Biochemist: The target is the H-NS histone family protein of Acinetobacter baumannii: MSLDAAKEQVQELSINDLLDLQLFIDEVIQVKKDEAINDAIKPLQELADKLHISLDEILGKNKPKRSGGRTPKSELKVTHRSKTNPELVWSGRGNRPKWLRDELEKGANLDDFKV

The starting antibody Fv is: VH: QVQLTESGPGLVAPSQSLSITCTVSGFSLTVSLIHWVRQPPGKGLEWLVVIDGPDTPSYNSALKSRLSISKDNSKSQVFLKMNSLQTDDTAMYYCARGYAPAYWGQGTTLTVSS VL: DIELTQSPATLSVTPGDSVSLSCRASQSVGNKLHWYQQKSHESPRLLIKYASTLESGIPSRFSGSGSGTDFTLSINSVETEDFGMYFCQQRNKMPYTFGGGTKLEIK

Structure prediction before any mutation:
């Protein structure tokens, strides 16, 4: 459907339907933005995986500290801990860390690591 | 007239997968966006995913590796799958139509316990 | 992720009181801030969309204001049916996030 055809059709809508359509359009824009970002990031993530580095390193971010709002270990409330490496912890919130995902894929239960 | 109804397994053992269905009526999935949102007992709401009319999904990045959404427009159904379930996935799971106008289902409870 | 901080955590009032609930975002969300009510054992109900637009069917005693990072839900003359939880949600940037909630309870 062309933009001109869409413009013709929306002029036939009631005021309430136009207001609802405006909100619907905003939601569609968010989905399209997310899709575009994911499409742009995908080849960079594949490169990072091949090189065994993070996406942040590909994007040129310095790494004395992890980005993305991570808190130093001493400041986190730890709810889960690795049995083989006590430095590997998780607060129970957000993405499950790779050490934990790997254990769960091997058949371990999340409760096995609860502190 | 507009209704969304979630259905799911209720109780699931750890490490298994969740599969829940949102059945809708009173509107078309081809021109609507459907969200999944969950709520652990006594806690707040967590947005999981949205799927648009053309079947394009947008996932919460924190859960993206474990989530999959799809739909069948002819059956008026939206399907949510989540892999590698653990006890912290215990929650009420809601499907909701976005704006214009917004509607929520009554939710379906998932308990993950051995 | 955009964090939404709601205050107070609990608000005890007598029916007829007027109240204001606060939601603060960790970064600007423009006007893409929405308010929900959730009564015990019910699903969330949209009250206010885009900071200040009243959803159809919601009583006019509810109103919303603010933009950017600071938002307020106001209830003029609280009624007994208004007690429950109130959540704000931002839809400016994925992942969409909710505040921790404010419990409105009878004094």
């Amino acid at each position: 459907m062309s933009l001109d055809a869409a413009k013709e059709q929306v002029q036939e809508l009631s005021i309430n339907d136009l207001l609802d359509l405006q909100l619907f359009i905003d939601e569609v824009i968010q989905v399209k933005k997310d899709e575009a970002i994911n499409d742009a990031i995908k080849p960079l993530q594949e490169l990072a995986d091949k090189l065994h580095i993070s996406l942040d390193e590909i994007l040129g971010k310095n790494k004395p500290k992890r980005s993305g709002g991570r808190t130093p270990k001493s400041e986190l409330k730890v709810t889960h801990r690795s049995k083989t490496n006590p430095e590997l912890v998780w607060s129970g919130r957000g993405n499950r860390p790779k050490w934990l995902r790997d254990e769960l894929e091997k058949g371990a239960n999340l409760d096995d690591f609860k502190v | 007239q507009v209704q969304l109804t979630e259905s799911g397994p209720g109780l699931v053992a750890p490490s298994q997968s969740l599969s829940i269905t949102c059945t809708v009526s009173g509107f078309s999935l081809t021109v609507s966006l459907i969200h999944w949102v969950r709520q652990p007992p006594g806690k707040g709401l967590e947005w999981l995913v949205v799927i648009d009319g053309p079947d394009t999904p947008s996932y919460n990045s924190a859960l993206k590796s474990r989530l999959s959404i799809s739909k069948d427009n002819s059956k008026s159904q939206v399907f949510l799958k989540m892999n590698s379930l653990q006890t912290d996935d215990t929650a009420m799971y809601y499907c909701a139509r976005g704006y214009a106008p917004a509607y929520w289902g009554q939710g379906t409870t998932l308990t993950v316990s051995s | 992720d955009i964090e939404l901080t709601q205050s107070p955590a609990t608000l005890s009032v007598t029916p007829g009181d007027s109240v204001s609930l606060s939601c603060r975002a960790s970064q600007s969300v423009g006007n893409k801030l929405h308010w929900y009510q959730q009564k015990s054992h019910e699903s969330p109900r949209l009250l206010i969309k885009y900071a200040s637009t009243l959803e159809s069917g919601i009583p006019s005693r509810f109103s919303g204001s603010g933009s950017g990072t600071d938002f307020t839900l106001s209830i003029n003359s609280v009624e007994t049916e208004d007690f429950g939880m109130y959540f704000c949600q931002q839809r400016n940037k994925m992942p969409y996030t909710f505040g921790g909630g404010t419990k409105l309870e009878i004094k």

Where does it sit?

Structural biologist: Mainly along the target's helix from Asp20 to Glu35, where acidic residues surround Leu23, Phe24 and Val31. The heavy framework meets a second patch around Arg96. All structures and binding changes here are computed, not measured. H: and L: mark heavy and light residues, numbered sequentially along each chain; target residues have no prefix.

Biochemist: What about tyrosine in place of H:Asp52, tryptophan in place of H:Ser58 and histidine in place of L:Tyr96?

Structural biologist: H:Asp52 rests on Val31, H:Ser58 hydrogen-bonds to Asp34, and L:Tyr96 grazes Gln30. The mutant ranks far worse, with no reliable placement. Two added rings may crowd the helix.

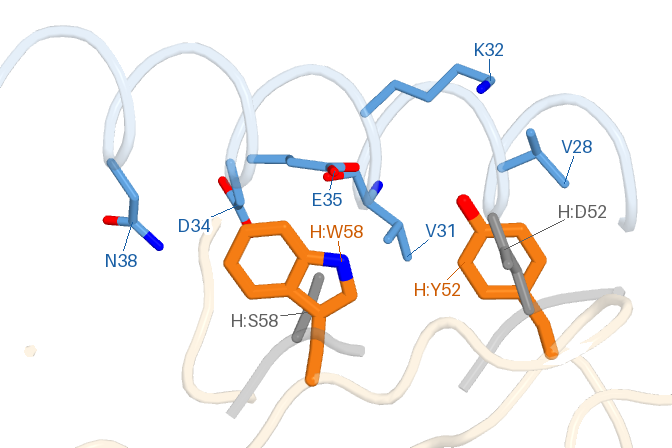
Tryptophan at H:58 and tyrosine at H:52 near Val31 and Asp34, with old side chains gray, new ones orange and target residues blue. Dashes in these pictures mark polar contacts in a single prediction; only those that persist from model to model count as bonds in the text.

Biochemist: And asparagine in place of both H:Ser32 and H:Ser58, with serine in place of L:Arg91?

Structural biologist: H:Ser32 brushes Phe24, H:Ser58 bonds to Asp34, and L:Arg91 forms a salt bridge with Glu27. This underperforms in silico. Its position is uncertain, but serine cannot replace that charge pairing.

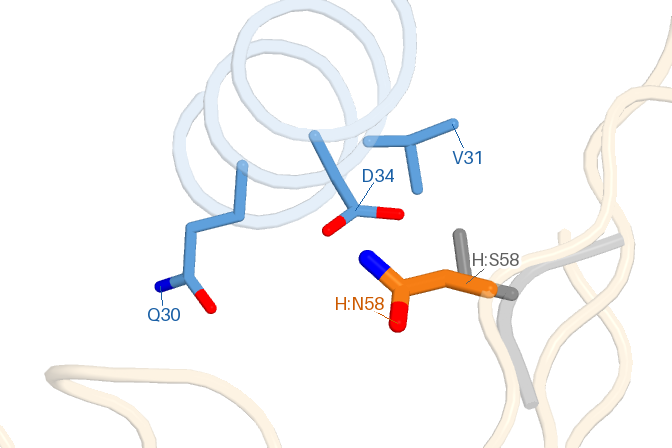
Asparagine at H:58 near Gln30, Val31 and Asp34.

Biochemist: Serine in place of H:Thr56, arginine in place of H:Ser58 and valine in place of L:Tyr50?

Structural biologist: Besides the serine's Asp34 bond, H:Thr56 lies against Val31 and Glu35, while L:Tyr50 covers Leu23 and hydrogen-bonds to Asp26. The combination is expected to hurt badly. No dependable complex emerges; the two smaller side chains may surrender useful packing.

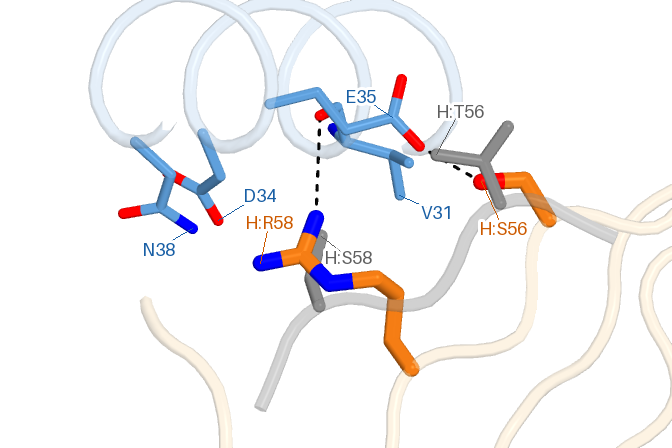
Arginine at H:58 and serine at H:56 near Val31, Asp34 and Glu35.

Biochemist: Phenylalanine in place of H:Leu33, asparagine in place of L:Tyr50 and tyrosine in place of L:Lys93?

Structural biologist: H:Leu33 sits against Phe24 and Glu27, L:Tyr50 against Leu23 and Asp26, and L:Lys93 skims Gln30. The mutant is inferior by the score. Without a trustworthy structure, the cause stays open.

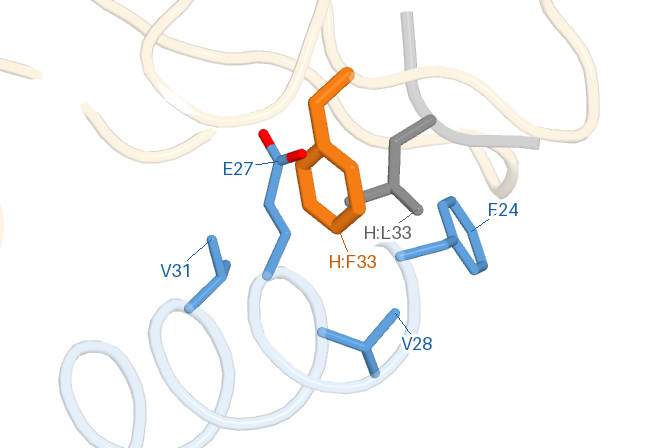
Phenylalanine at H:33 near Phe24, Glu27 and Val28.

Biochemist: Isoleucine in place of H:Thr56, glycine in place of H:Tyr99 and arginine in place of L:Lys32?

Structural biologist: H:Thr56 touches Val31 and Glu35; H:Tyr99 covers Leu23 and Glu27, bonding to the latter through its backbone; L:Lys32 just reaches Gln30. This outperforms the start in silico and becomes the working design. Glycine keeps the backbone bond, isoleucine offers Val31 a greasier neighbor, and arginine pairs with Asp26. Any of these could contribute.

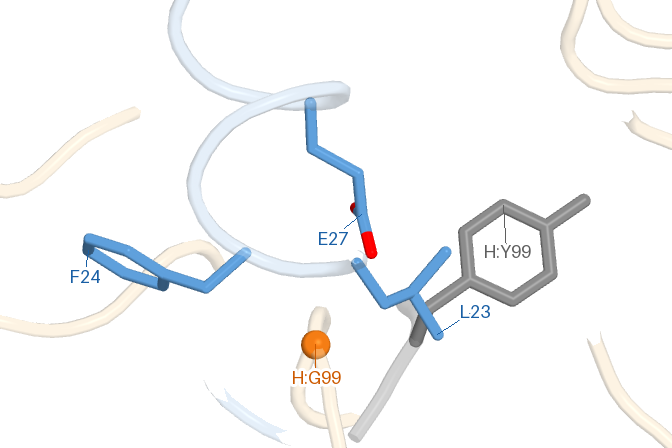
Glycine at H:99 near Leu23, Phe24 and Glu27.

Biochemist: Proline in place of H:Ala100, lysine in place of L:Arg91 and leucine in place of L:Tyr96?

Structural biologist: These contact Asp20, Glu27 and Gln30, respectively. The mutant is expected to be a weaker binder than the working design. Proline adds Leu23 and lysine keeps the salt bridge, but leucine finds no stable partner, so losing Gln30 may matter.

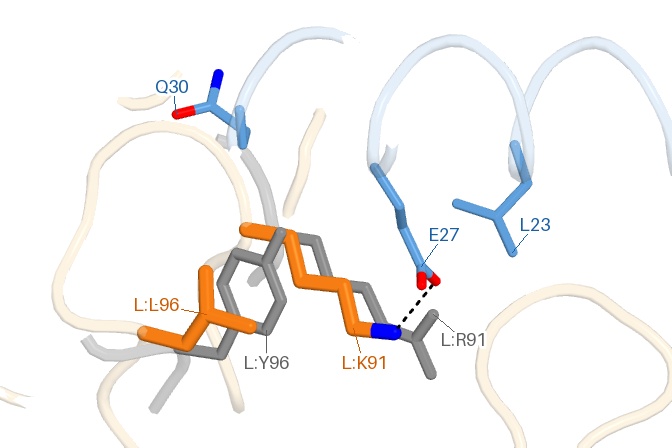
Lysine at L:91 and leucine at L:96 near Glu27 and Gln30.

Biochemist: Phenylalanine in place of H:Ser32, glutamate in place of H:Leu33 and tyrosine in place of H:His35?

Structural biologist: The serine grazes Phe24, the leucine meets Phe24 and Glu27, and the histidine hydrogen-bonds to Glu27. This ranks much worse and cannot be placed confidently. A new acid beside Glu27 would plausibly repel it.

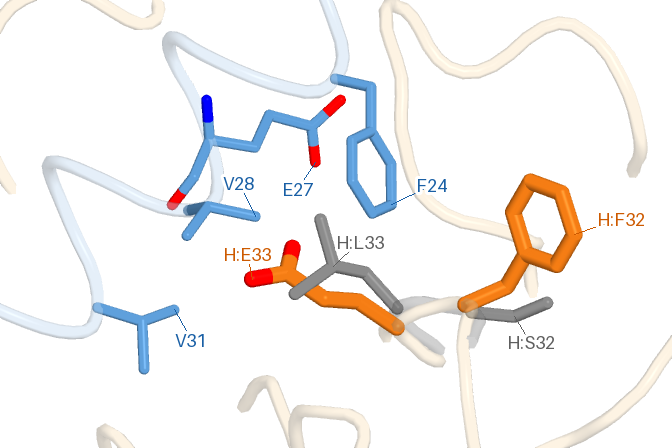
Glutamate at H:33 and phenylalanine at H:32, overlaid on the working design's pose near Phe24 and Glu27.

Biochemist: Glutamate in place of H:Leu33 again, with threonine in place of H:His35 and glycine in place of H:Ser58?

Structural biologist: The first two contact Glu27, and the serine bonds to Asp34. The mutant underperforms heavily in silico, with no settled arrangement. The same repulsion may apply, and both hydrogen-bonding side chains are replaced.

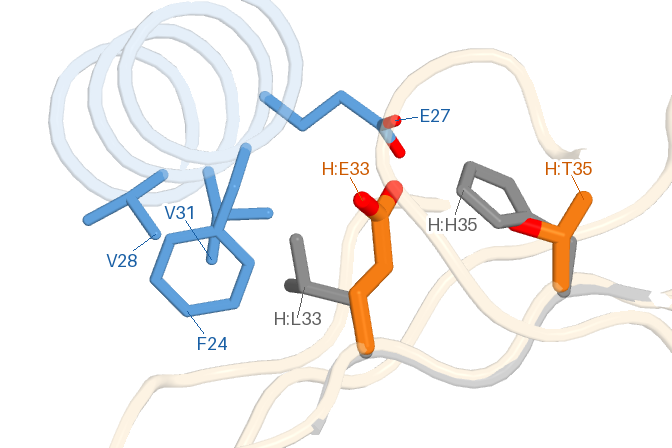
Glutamate at H:33 and threonine at H:35, overlaid on the working design's pose near Phe24 and Glu27.

Biochemist: Glycine in place of H:Ala100, glutamate in place of L:Asn92 and tyrosine in place of L:Met94?

Structural biologist: H:Ala100 touches Asp20, L:Asn92 bonds to Gln30 through its backbone, and L:Met94 spans Gln30, Val31 and Asp34. Together they are expected to help, giving the new working design. Glycine makes a backbone-to-backbone hydrogen bond with Asp20, perhaps because losing the methyl allows a closer approach. Glutamate keeps the Gln30 bond, and tyrosine lies over Gln30 and Asp34.

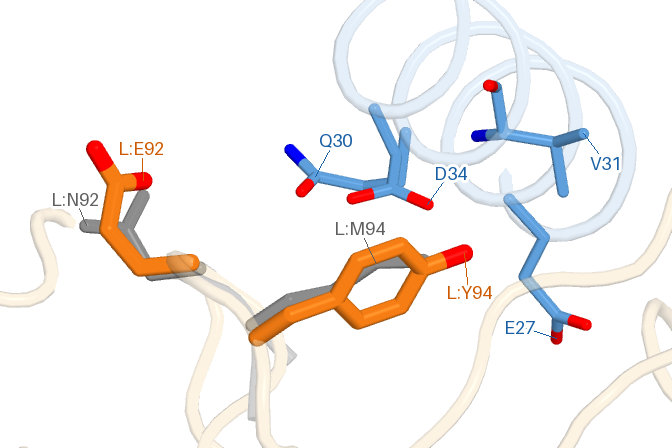
Tyrosine at L:94 and glutamate at L:92 near Gln30, Val31 and Asp34.

Biochemist: Aspartate in place of H:Gly100, threonine in place of L:Glu55 and isoleucine in place of L:Glu92?

Structural biologist: H:Gly100 bonds to Asp20, L:Glu55 sits near that same acid, and the L:Glu92 backbone bonds to Gln30. By the score, this is far inferior. Isoleucine keeps its bond and threonine removes one repulsion, but aspartate loses the backbone bond and presses its own charge against Asp20, probably the larger effect.

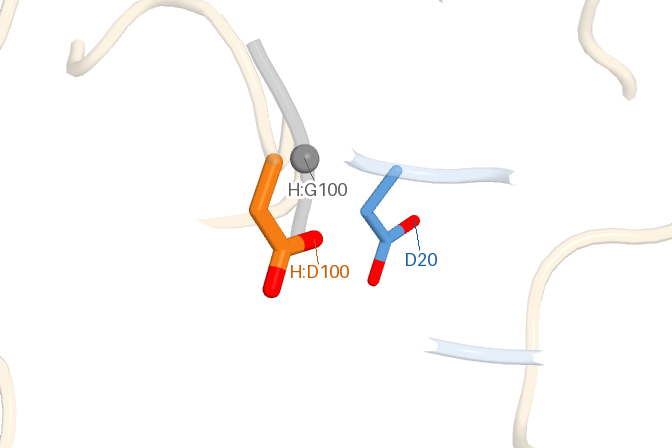
Aspartate at H:100 beside Asp20, with the earlier binder overlaid on the new pose.

Biochemist: Glutamine in place of H:Gly100, tryptophan in place of L:Tyr50 and serine in place of L:Tyr96?

Structural biologist: The glycine holds Asp20, L:Tyr50 packs and hydrogen-bonds along Gln22, Leu23 and Asp26, and L:Tyr96 leans on Gln30. A much weaker binder is expected, and its placement is unresolved. Glutamine may not fit, and both tyrosine hydroxyls are gone.

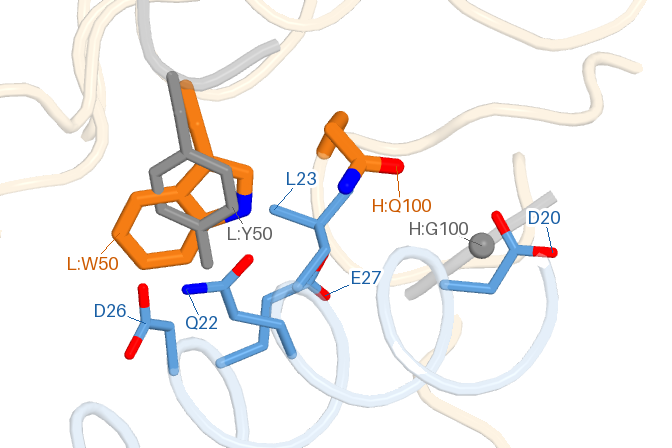
Tryptophan at L:50 and glutamine at H:100, overlaid on the working design's pose near Asp20, Leu23 and Asp26.

Biochemist: Isoleucine in place of H:Leu33, aspartate in place of L:Ser56 and phenylalanine in place of L:Tyr94?

Structural biologist: H:Leu33 meets Phe24 and Glu27, L:Ser56 skims Asn16, and L:Tyr94 covers Gln30 and Asp34. The mutant ranks far worse. Isoleucine adds Val28, phenylalanine adds Val31, and aspartate still skims Asn16, while L:Lys49 loses Leu19. These modest shifts hardly explain the drop.

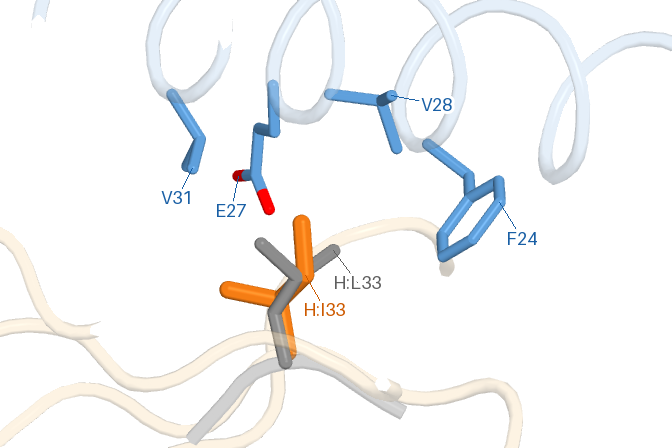
Isoleucine at H:33 near Phe24, Glu27 and Val28.

Biochemist: Aspartate in place of H:Val31, serine in place of H:Asp52 and glycine in place of H:Pro101?

Structural biologist: H:Val31 brushes Phe24, H:Asp52 rests on the target's Val31, and H:Pro101 touches Asp20. This is superior by the score and becomes the working design. The aspartate and serine make only faint contact, but glycine gains a backbone hydrogen bond to Asp20, plausibly because it has the amide hydrogen proline lacks. L:Tyr96 and the L:Arg91 backbone also gain bonds to Gln30 as L:Glu92 loses its own, so the credit may be shared.

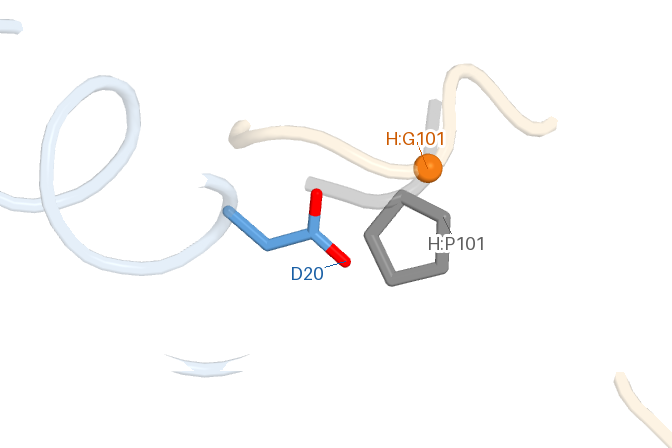
Glycine at H:101 beside Asp20, with the earlier binder overlaid on the new pose.

Biochemist: Phenylalanine in place of H:Leu33, alanine in place of H:Ser58 and valine in place of L:Tyr94?

Structural biologist: The leucine touches Phe24 and Glu27, the serine bonds to Asp34, and the tyrosine covers Gln30 and Asp34. These substitutions are expected to hurt considerably. Phenylalanine adds Val28 and Val31, but alanine cannot bond to Asp34, valine scarcely reaches the helix, and both recent Gln30 bonds disappear. Extra packing apparently cannot compensate.

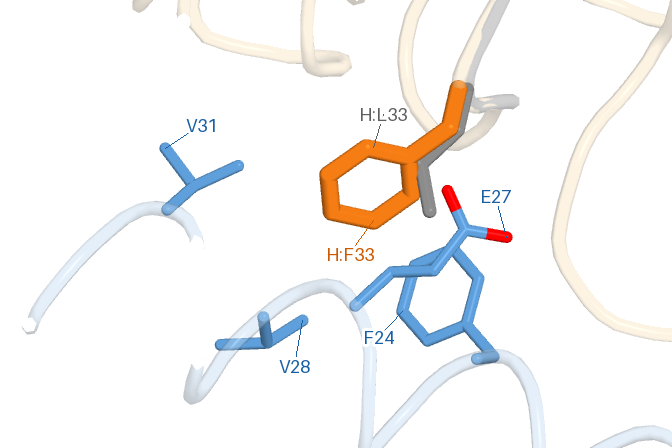
Phenylalanine at H:33 near Phe24, Val28 and Val31, with the earlier binder overlaid on the new pose.

Biochemist: Phenylalanine in place of H:Leu33, this time with asparagine in place of L:Glu92 and arginine in place of L:Tyr96?

Structural biologist: H:Leu33 lies on Phe24 and Glu27, L:Glu92 grazes Gln30, and L:Tyr96 hydrogen-bonds to it. In silico, this underperforms by a wide margin. Phenylalanine again packs more widely, asparagine changes little, and arginine trades Gln30 for a salt bridge with Glu27. H:Gly100 and H:Gly101 both lose their Asp20 bonds, suggesting a costly shift in seating.

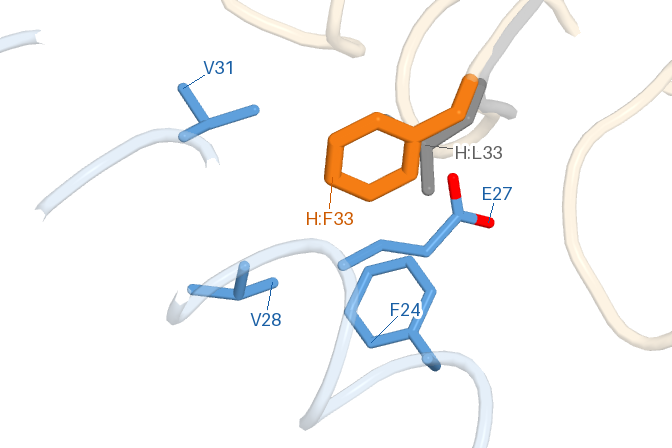
Phenylalanine at H:33 near Phe24, Glu27 and Val28, with the earlier binder overlaid on the new pose.

Biochemist: Alanine in place of H:Ser32, arginine in place of H:Ser58 and serine in place of L:Tyr96?

Structural biologist: The originals brush Phe24, bond to Asp34 and bond to Gln30, respectively. The mutant is far inferior by the score. Alanine changes little and arginine pairs with Asp34, but serine lets go of Gln30, and the framework loses links to Arg96 and Asp111. Those losses may outweigh the new salt bridge.

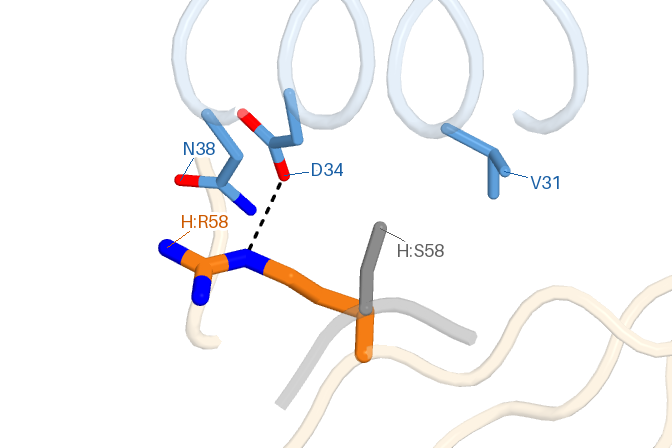
Arginine at H:58 near Val31, Asp34 and Asn38.

Biochemist: Lysine in place of both H:Ser58 and L:Tyr96, with arginine in place of L:Tyr94?

Structural biologist: Between them, these residues cover and hydrogen-bond to Gln30 and Asp34. This ranks much worse, with no credible placement. Three clustered positive charges may repel one another and poorly replace the rings' packing.

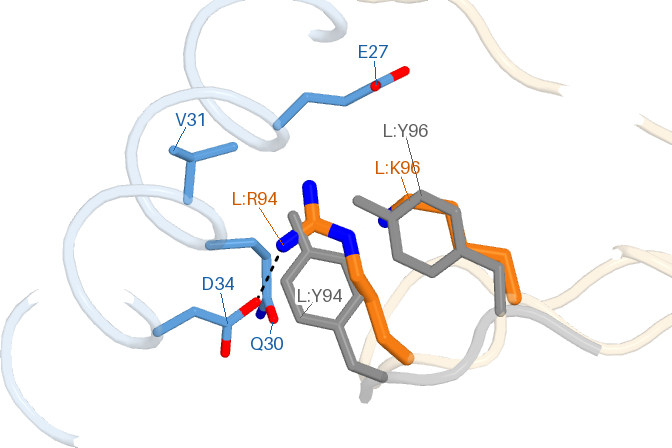
Arginine at L:94 and lysine at L:96 near Glu27, Gln30 and Asp34.

Biochemist: Which design comes out best, and what does this target want?

Structural biologist: The working design carrying H:Asp31, H:Ser52, H:Ile56, H:Gly99, H:Gly100, H:Gly101, L:Arg32, L:Glu92 and L:Tyr94: VH: QVQLTESGPGLVAPSQSLSITCTVSGFSLTDSLIHWVRQPPGKGLEWLVVISGPDIPSYNSALKSRLSISKDNSKSQVFLKMNSLQTDDTAMYYCARGGGGAYWGQGTTLTVSS VL: DIELTQSPATLSVTPGDSVSLSCRASQSVGNRLHWYQQKSHESPRLLIKYASTLESGIPSRFSGSGSGTDFTLSINSVETEDFGMYFCQQREKYPYTFGGGTKLEIK

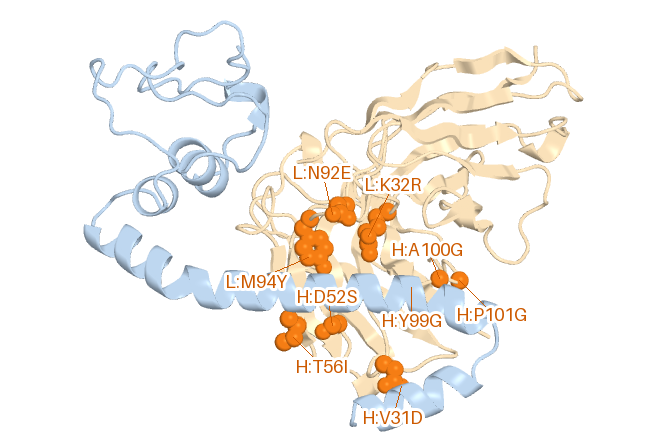
The final complex, with the target pale blue, the binder pale orange and side chains differing from the start as orange spheres.

Structural biologist: It is expected to be a much stronger binder than the start, though its interface is only moderately certain and no substitution appears alone.

The predictions favor glycines at H:99 to H:101, whose backbone bonds to Glu27 and Asp20. They favor L:Arg32 against Asp26, L:Arg91 and H:His35 against Glu27, and a small hydroxyl at H:58 for Asp34. Leucine at H:33 suits Phe24, isoleucine at H:56 suits Val31, and tyrosines at L:50, L:94 and L:96 cover Leu23, Asp26, Gln30 and Asp34. The framework acids H:Asp88 and H:Asp89 hold Arg96.

They disfavor acids at H:33 or H:100, extra bulk at H:33, H:58 or H:100, and trading those tyrosines for positive charges or smaller side chains, even against so acidic a helix.